Researcher: How does the starting antibody Fv sit on its target, a DUF739 family protein from Lachnospiraceae?

Target: MSLDFDFSMLRGKIREVCGSEGKFGKKMGWSQATLSAKLNGKVDFKQSEIIHACNILDISYSFVPVYFFTKKVSNSKQGV

Starting design: VH: EVQLVESGGGLVQPGGSLRLSCAASGFTISDPEIHWVRQAPGKGLEWVASIVYFQGKEYYADSVKGRFTISADTSKNTAYLQMNSLRAEDTAVYYCARLFMFYFRYWGQGTLVTVSS VL: DIQMTQSPSSLSASVGDRVTITCRASQRVDEDSTLAWYQQKPGKAPKLLIYSSSRLKSGVPSRFSGSRSGTDFTLTISSLQPEDFATYYCQQDYDGYLYTFGQGTKVEIK

Here is the predicted structure of the unmutated complex.
């Protein structure tokens, strides 16, 4: 089942810790294209990649759902 | 608790070799990176080498490239620094340190290497 | 080739003084810069104080602060305490692979 995830909190944490997404990508061993695909939800994170990212970013494993599994909420139109 | 314990330092003659060990506990050594940082007596800190297991790569400062080799044995949760062709300027306390992001959060207590005739 | 230049190399100060230490990166202007500050006492391993230029590590007293202006990074101790007499180092990465420390600043009791 394909799900659409919101990585905004992860992106914020990356900028706080690494200063840029590019430096985070270098630590993950990813090209710029791979980094973009991961953070835009085009390619799933592997379990090993989630563990590695948490270690780089000092994220407790109890917060994995918040950073990696937050589903995008559809913007629904308010009734007019 | 995260701990790093260095061992293997000692007195060695110029041109000699030593192997340093960094035994890790409280985390898996393959994640995150392990680094060696040295400090010559009365001098500042100098980064020496890193092993980045997730990338399968090792990095070295120019001052040690070709002479030092960093490695790790994940079954023993231990990193190593093989130091060959030692010179007097390699005399230092050698720390292993765990990198988080771009900074060294956890340090060992260091092991002294003295290179002298 | 990135160099980190700390100033001053040493200083003498009294308890209660405001102390400022500066670290300058050679000609690098990019958002990718990350900088940490470490405290080291004689015979001990370095201890992380500040990361990402201005963020205090948990347990570090609030009298320590870090700031950045361009390529200049500053560590400030607002009111020096007896336990703060130590040597301080800045540290930055080159591009995520190579790491550089400043030369150190020794803070001594006057």
């Amino acid at each position: 089942m394909s799900l659409d995830f919101d990585f905004s909190m992860l992106r914020g944490k990356i900028r706080e810790v690494c200063g840029s997404e590019g430096k985070f990508g270098k630590k993950m061993g990813w090209s710029q294209a791979t980094l973009s695909a991961k953070l835009n939800g085009k390619v799933d994170f592997k379990q090993s990649e989630i563990i590695h990212a948490c270690n780089i970013l000092d994220i407790s494993y109890s917060f994995v759902p918040v950073y990696f599994f937050t589903k995008k909420v559809s913007n629904s139109k308010q009734g007019v | 608790e995260v701990q790093l314990v260095e061992s293997g330092g000692g007195l060695v003659q110029p041109g000699g070799s030593l192997r340093l060990s960094c035994a890790a506990s409280g985390f898996t050594i393959s994640d995150p990176e392990i680094h060696w940082v040295r400090q010559a007596p009365g001098k500042g800190l100098e980064w020496v080498a890193s092993i980045v297991y997730f990338q399968g790569k090792e990095y070295y400062a120019d001052s040690v490239k070709g002479r030092f080799t960093i490695s790790a044995d994940t079954s023993k949760n231990t990193a190593y620094l093989q130091m060959n062709s030692l010179r007097a300027e390699d005399t230092a306390v050698y720390y292993c340190a765990r990198l988080f992001m771009f900074y060294f959060r956890y340090w060992g207590q260091g092991t002294l290497v003295t290179v002298s005739s | 080739d990135i160099q980190m230049t700390q100033s001053p190399s040493s200083l003498s100060a009294s308890v209660g003084d405001r102390v400022t230490i500066t670290c300058r990166a050679s000609q690098r202007v990019d958002e990718d810069s990350t900088l940490a500050w470490y405290q080291q006492k004689p015979g001990k391993a370095p201890k992380l104080l500040i990361y990402s230029s201005s963020r205090l590590k948990s347990g570090v007293p609030s009298r320590f602060s870090g700031s950045r202006s361009g390529t200049d990074f500053t560590l400030t101790i607002s009111s020096l305490q007896p336990e703060d007499f130590a040597t301080y180092y800045c540290q930055q990465d080159y591009d995520g692979y190579l790491y550089t420390f400043g030369q150190g600043t020794k803070v001594e009791i006057k």

Modeller: Numbering sequentially along each chain, heavy-chain Phe54 rests on target Met28, Glu49 and His52, while heavy-chain Met101 and Phe102 cover target Val17, Cys18 and Leu57. Heavy-chain Glu33 and light-chain Asp93 pair with target Lys27 and Lys23. All structures and outcomes here are computed, with no experimental confirmation.

Researcher: Does heavy-chain p.Phe54Leu/light-chain p.Asp32Tyr retain less predicted affinity than the start?

Modeller: Yes, less. It gives up the aromatic ring against target His52 and the aspartate that hydrogen-bonds to target Ser20. No reliable pose emerges to show which matters.

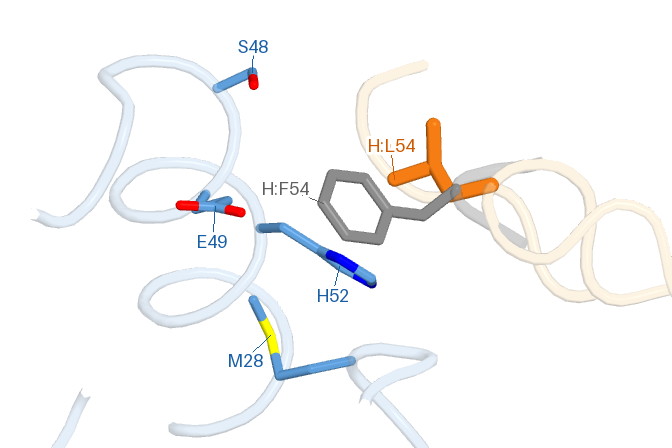
Heavy-chain p.Phe54Leu near target Met28, Glu49 and His52, with the old side chain gray, the new orange and the target blue. Throughout, dashed lines are the polar contacts of just the one model drawn; the description keeps to bonds found in a majority of the models.

Researcher: True or false: heavy-chain p.Met101Arg/light-chain p.Tyr97Asn strengthens predicted binding.

Modeller: True, greatly, making this the running best. Methionine offered only packing. Arginine keeps touching target Val17 and adds salt bridges to Glu16 and Asp58, plausibly outweighing repulsion from nearby Lys13. Light-chain Asn97 only grazes target Lys26, where tyrosine packed. Neither substitution is tested alone.

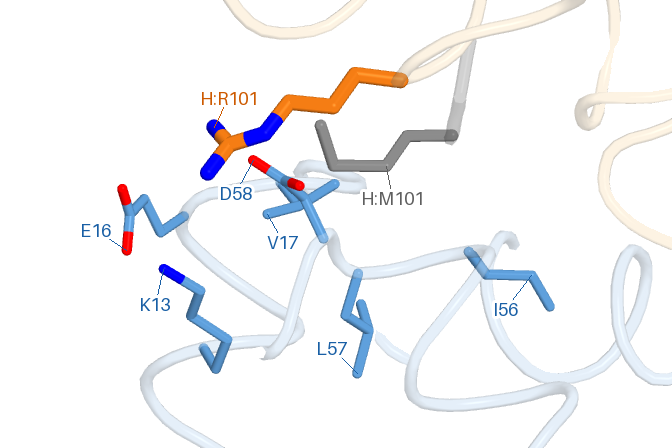
Heavy-chain p.Met101Arg near target Lys13, Glu16, Val17 and Asp58.

Researcher: With heavy-chain p.Phe54Gln/light-chain p.Asp95Asn, is the binder predicted to become less sticky?

Modeller: Yes, less sticky. Of phenylalanine's partners, glutamine keeps only target His52, and neutral asparagine turns a salt bridge with target Lys26 into a hydrogen bond.

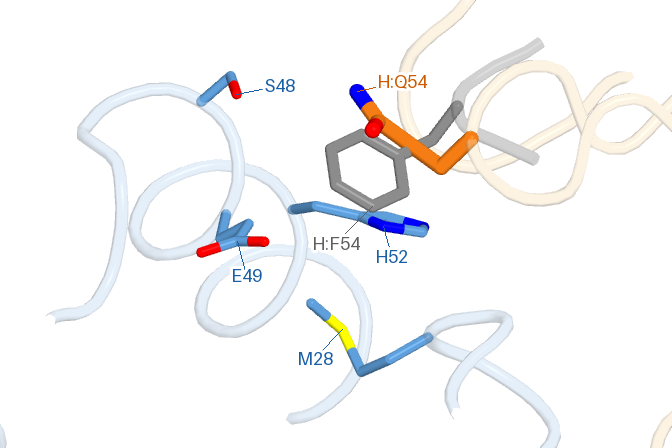
Heavy-chain p.Phe54Gln near target Met28, Glu49 and His52.

Researcher: Does heavy-chain p.Phe54Leu/light-chain p.Asp93Phe render the modelled binder less effective?

Modeller: Yes, far less. Leucine touches target Ile51 and His52 but leaves Met28, Ser48 and Glu49. Light-chain Phe93 lies against target Lys23 but cannot replace aspartate's salt bridge.

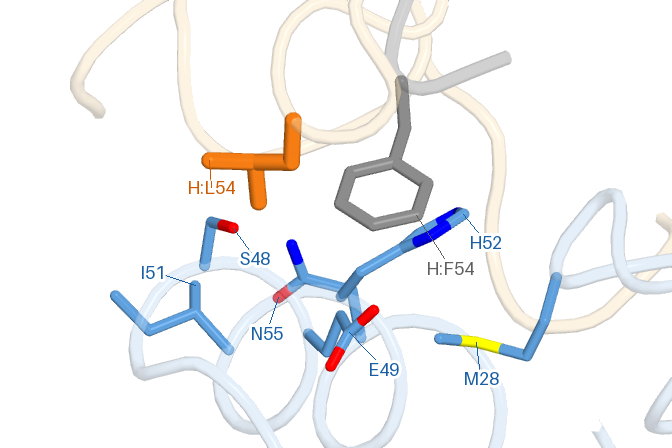
Heavy-chain p.Phe54Leu near target Met28, Ile51 and His52.

Researcher: Does heavy-chain p.Arg101Ile/light-chain p.Asp30Tyr retain less predicted affinity than the running best?

Modeller: Yes, much less, and its placement is uncertain. Light-chain Asp30 had no steady contact, so the likelier cause is losing arginine's pairing with target Glu16 and Asp58.

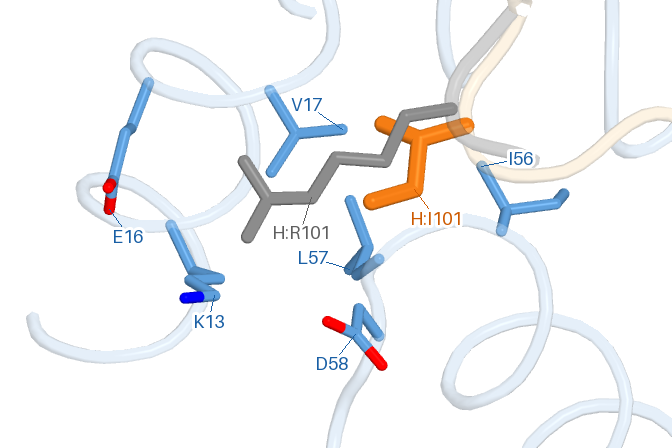
Heavy-chain p.Arg101Ile near target Glu16, Val17 and Asp58.

Researcher: True or false: heavy-chain p.Phe54Thr/light-chain p.Asn97Glu strengthens predicted binding.

Modeller: False; it weakens sharply. Threonine replaces a well-packed ring, and glutamate adds charge where asparagine brushed target Lys26 and Lys27. Without a dependable pose, the cause stays open.

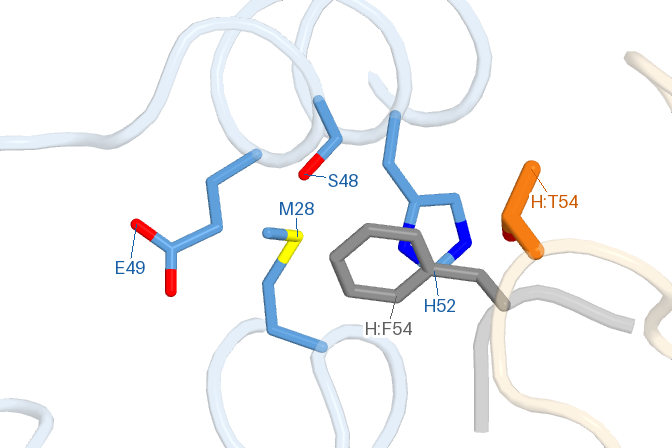
Heavy-chain p.Phe54Thr near target Met28, Glu49 and His52.

Researcher: Is heavy-chain p.Val52Tyr/light-chain p.Ser33Ala predicted to be less sticky?

Modeller: Yes, much less. Tyrosine packs against target Lys27, which valine only skimmed, while alanine loses serine's faint contact with target Lys23. Heavy-chain Arg101 stops packing against target Asp58, but these small changes hardly explain the drop.

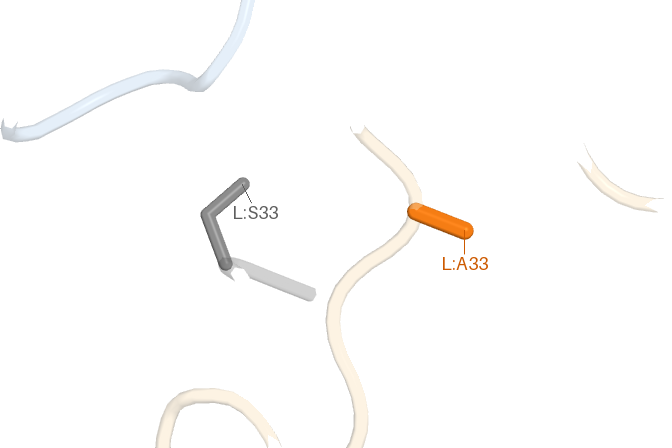
Light-chain p.Ser33Ala, with the old binder laid onto the new pose and no target residue close enough to draw.

Researcher: Does heavy-chain p.Glu33Pro/p.Arg101Gly render the modelled binder less effective?

Modeller: Yes, far less. Salt bridges to target Lys27, Glu16 and Asp58 vanish and the pose shifts. Glycine's backbone hydrogen bond to target Ile56 seems poor compensation.

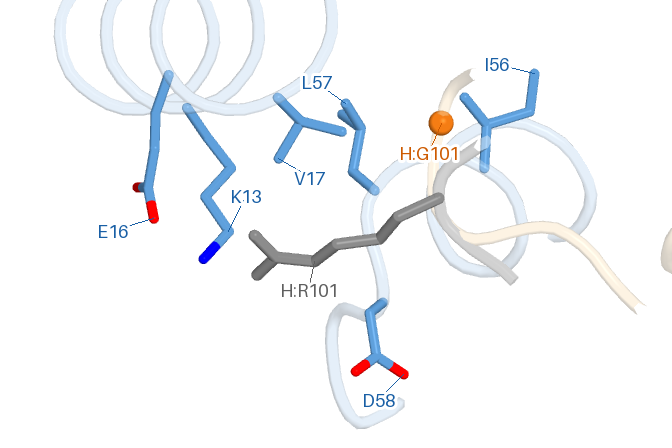
Heavy-chain p.Arg101Gly near target Glu16, Ile56 and Asp58.

Researcher: Does heavy-chain p.Phe54Leu/light-chain p.Asp95Asn retain less predicted affinity?

Modeller: Yes, much less. Leucine keeps only target His52, the salt bridge to target Lys26 goes, and heavy-chain Asp31 loses its hydrogen bonds to target His52 and Asn55. Alongside the same Asn95, glutamine fared less badly, so being hydrophobic seems insufficient at heavy-chain 54.

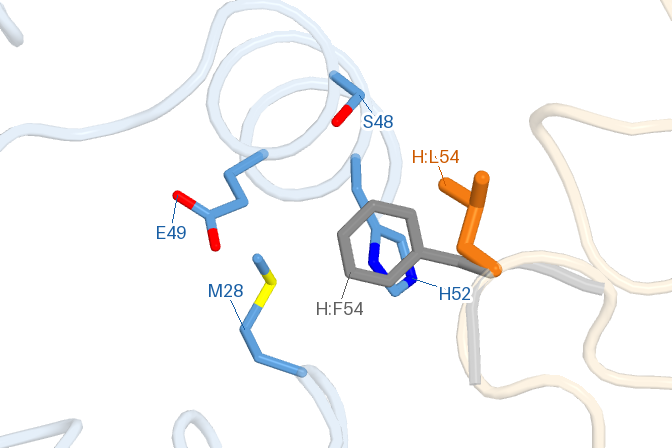
Heavy-chain p.Phe54Leu near target Met28, Glu49 and His52.

Researcher: True or false: heavy-chain p.Phe54Gly/light-chain p.Asn97Tyr strengthens predicted binding.

Modeller: False; it falls steeply, with no trustworthy pose. Glycine removes the side chain facing target Met28 and His52, while the original tyrosine returns to the light chain. Either could be responsible.

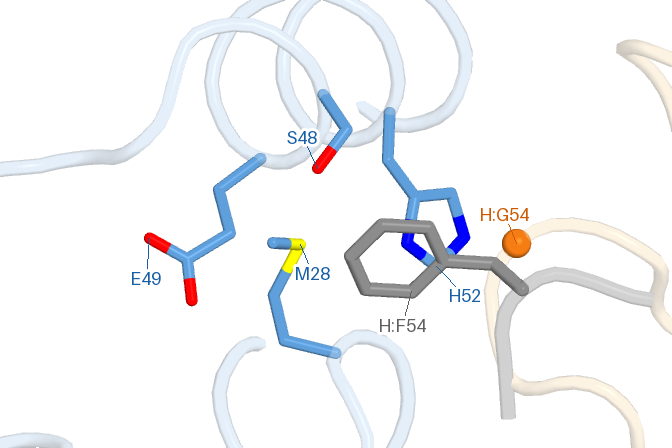
Heavy-chain p.Phe54Gly near target Met28, Glu49 and His52.

Researcher: Is heavy-chain p.Phe54Ala/light-chain p.Ser33Thr predicted to be less sticky?

Modeller: No, stickier, and it becomes the running best. Alanine still touches target Met28 and His52, while threonine, like serine, just grazes target Lys23. Heavy-chain Ile29 and Ser30 take over target Asn55 from heavy-chain Asp31. The ring is thus dispensable here. Perhaps a methyl lets the loops resettle, though threonine may contribute.

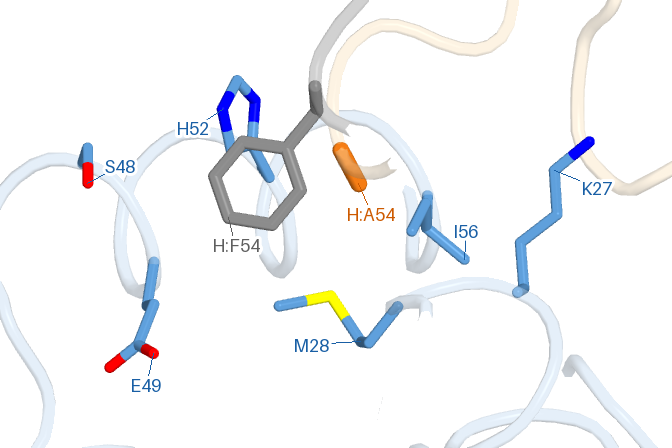
Heavy-chain p.Phe54Ala near target Lys27, Met28 and His52.

Researcher: Does heavy-chain p.Gln55Met/p.Phe100Ile render the modelled binder less effective?

Modeller: No, more effective, giving a new running best. The pose shifts. Glutamine hydrogen-bonded to the backbone of target Lys26 and Lys27, whereas flexible methionine lies against Ser48, Glu49 and His52, the surface heavy-chain Phe54 once covered. Isoleucine keeps phenylalanine's contact with target Asp58, and heavy-chain Asp31 reaches target Ile51 and Tyr61. The gain belongs to the pair.

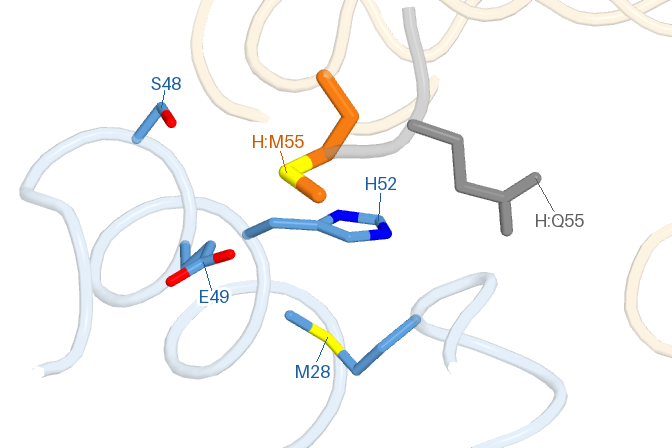
Heavy-chain p.Gln55Met near target Ser48, Glu49 and His52, with the old binder laid onto the new pose.

Researcher: Does heavy-chain p.Ile100Trp/light-chain p.Gly96Trp retain less predicted affinity than the running best?

Modeller: Yes, less. Heavy-chain Trp100 adds a hydrogen bond to target Asp58, but neighboring Arg101 loses its bonds to target Glu16 and Ile56, perhaps displaced by the bulk. Light-chain Trp96 finds no steady contact, where glycine brushed target Lys26 and Lys27.

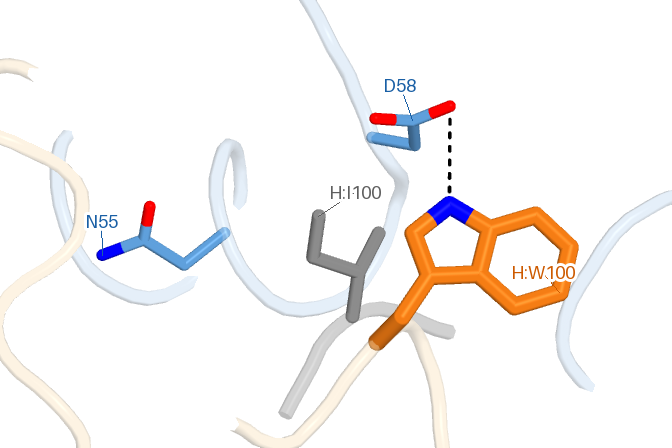
Heavy-chain p.Ile100Trp near target Asn55 and Asp58.

Researcher: True or false: light-chain p.Glu31Asn/p.Gly96Ser strengthens predicted binding.

Modeller: False; it weakens greatly. Position 31 has no steady contact either way. Serine gains hydrogen bonds to target Lys23 and Lys27, but light-chain Asn97 loses those it now makes to Lys27. That exchange may be costly, as may removing negative charge from a binder facing lysines.

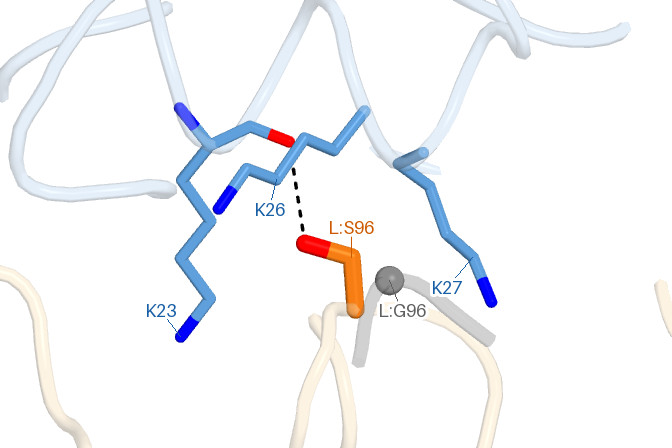
Light-chain p.Gly96Ser near target Lys23, Lys26 and Lys27.

Researcher: Is heavy-chain p.Ala54Arg/light-chain p.Tyr99Phe predicted to be less sticky?

Modeller: Yes, far less. Arginine engages target Ser48 and Ile51, which alanine only skimmed, but phenylalanine lacks the hydroxyl that bonded to target Lys27. Hydrogen bonds to target Tyr61, Ile56 and the Lys27 backbone also disappear, suggesting a wider disturbance.

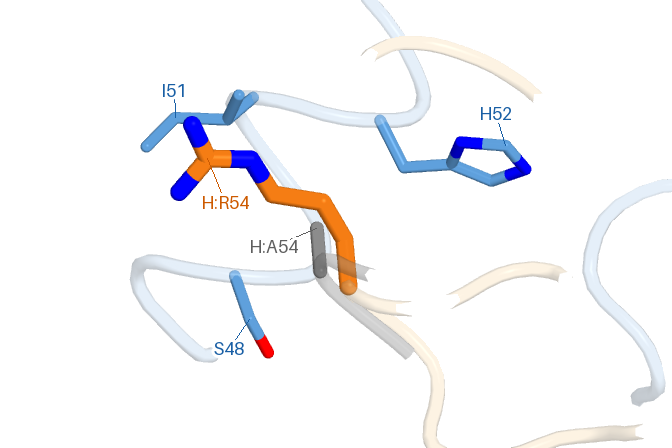
Heavy-chain p.Ala54Arg near target Ser48, Ile51 and His52.

Researcher: Which design is best overall?

Modeller: It carries heavy-chain p.Phe54Ala/p.Gln55Met/p.Phe100Ile/p.Met101Arg and light-chain p.Ser33Thr/p.Tyr97Asn. Its interface is confidently modelled, and its predicted binding far exceeds the start's.

Final design: VH: EVQLVESGGGLVQPGGSLRLSCAASGFTISDPEIHWVRQAPGKGLEWVASIVYAMGKEYYADSVKGRFTISADTSKNTAYLQMNSLRAEDTAVYYCARLIRFYFRYWGQGTLVTVSS VL: DIQMTQSPSSLSASVGDRVTITCRASQRVDEDTTLAWYQQKPGKAPKLLIYSSSRLKSGVPSRFSGSRSGTDFTLTISSLQPEDFATYYCQQDYDGNLYTFGQGTKVEIK

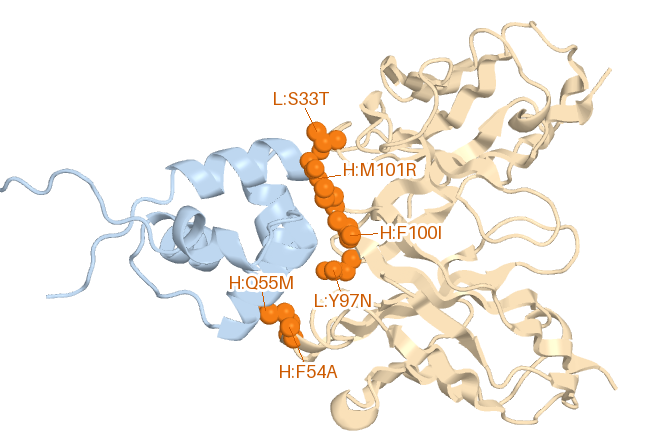
The final complex, with the target pale blue, the binder pale orange and the changed side chains as orange spheres.

Researcher: What does this target want from a binder?

Modeller: The predictions favor arginine at heavy-chain 101, by target Glu16 and Asp58, beside aromatic Phe102 over target Val17 and Cys18. Target Lys23 and Lys27 suit acids and hydrogen-bonding partners: heavy-chain Glu33 and light-chain Asp93, Asn97 and Tyr99. Around target His52, small heavy-chain Ala54 with Met55 is favored, with Asp31 reaching target Tyr61.

Since substitutions came in pairs, the warnings are tentative: avoid removing those charges, putting leucine or arginine at heavy-chain 54, enlarging heavy-chain Val52 or Ile100, or replacing light-chain Gly96. A new contact often fails to pay when established ones are lost.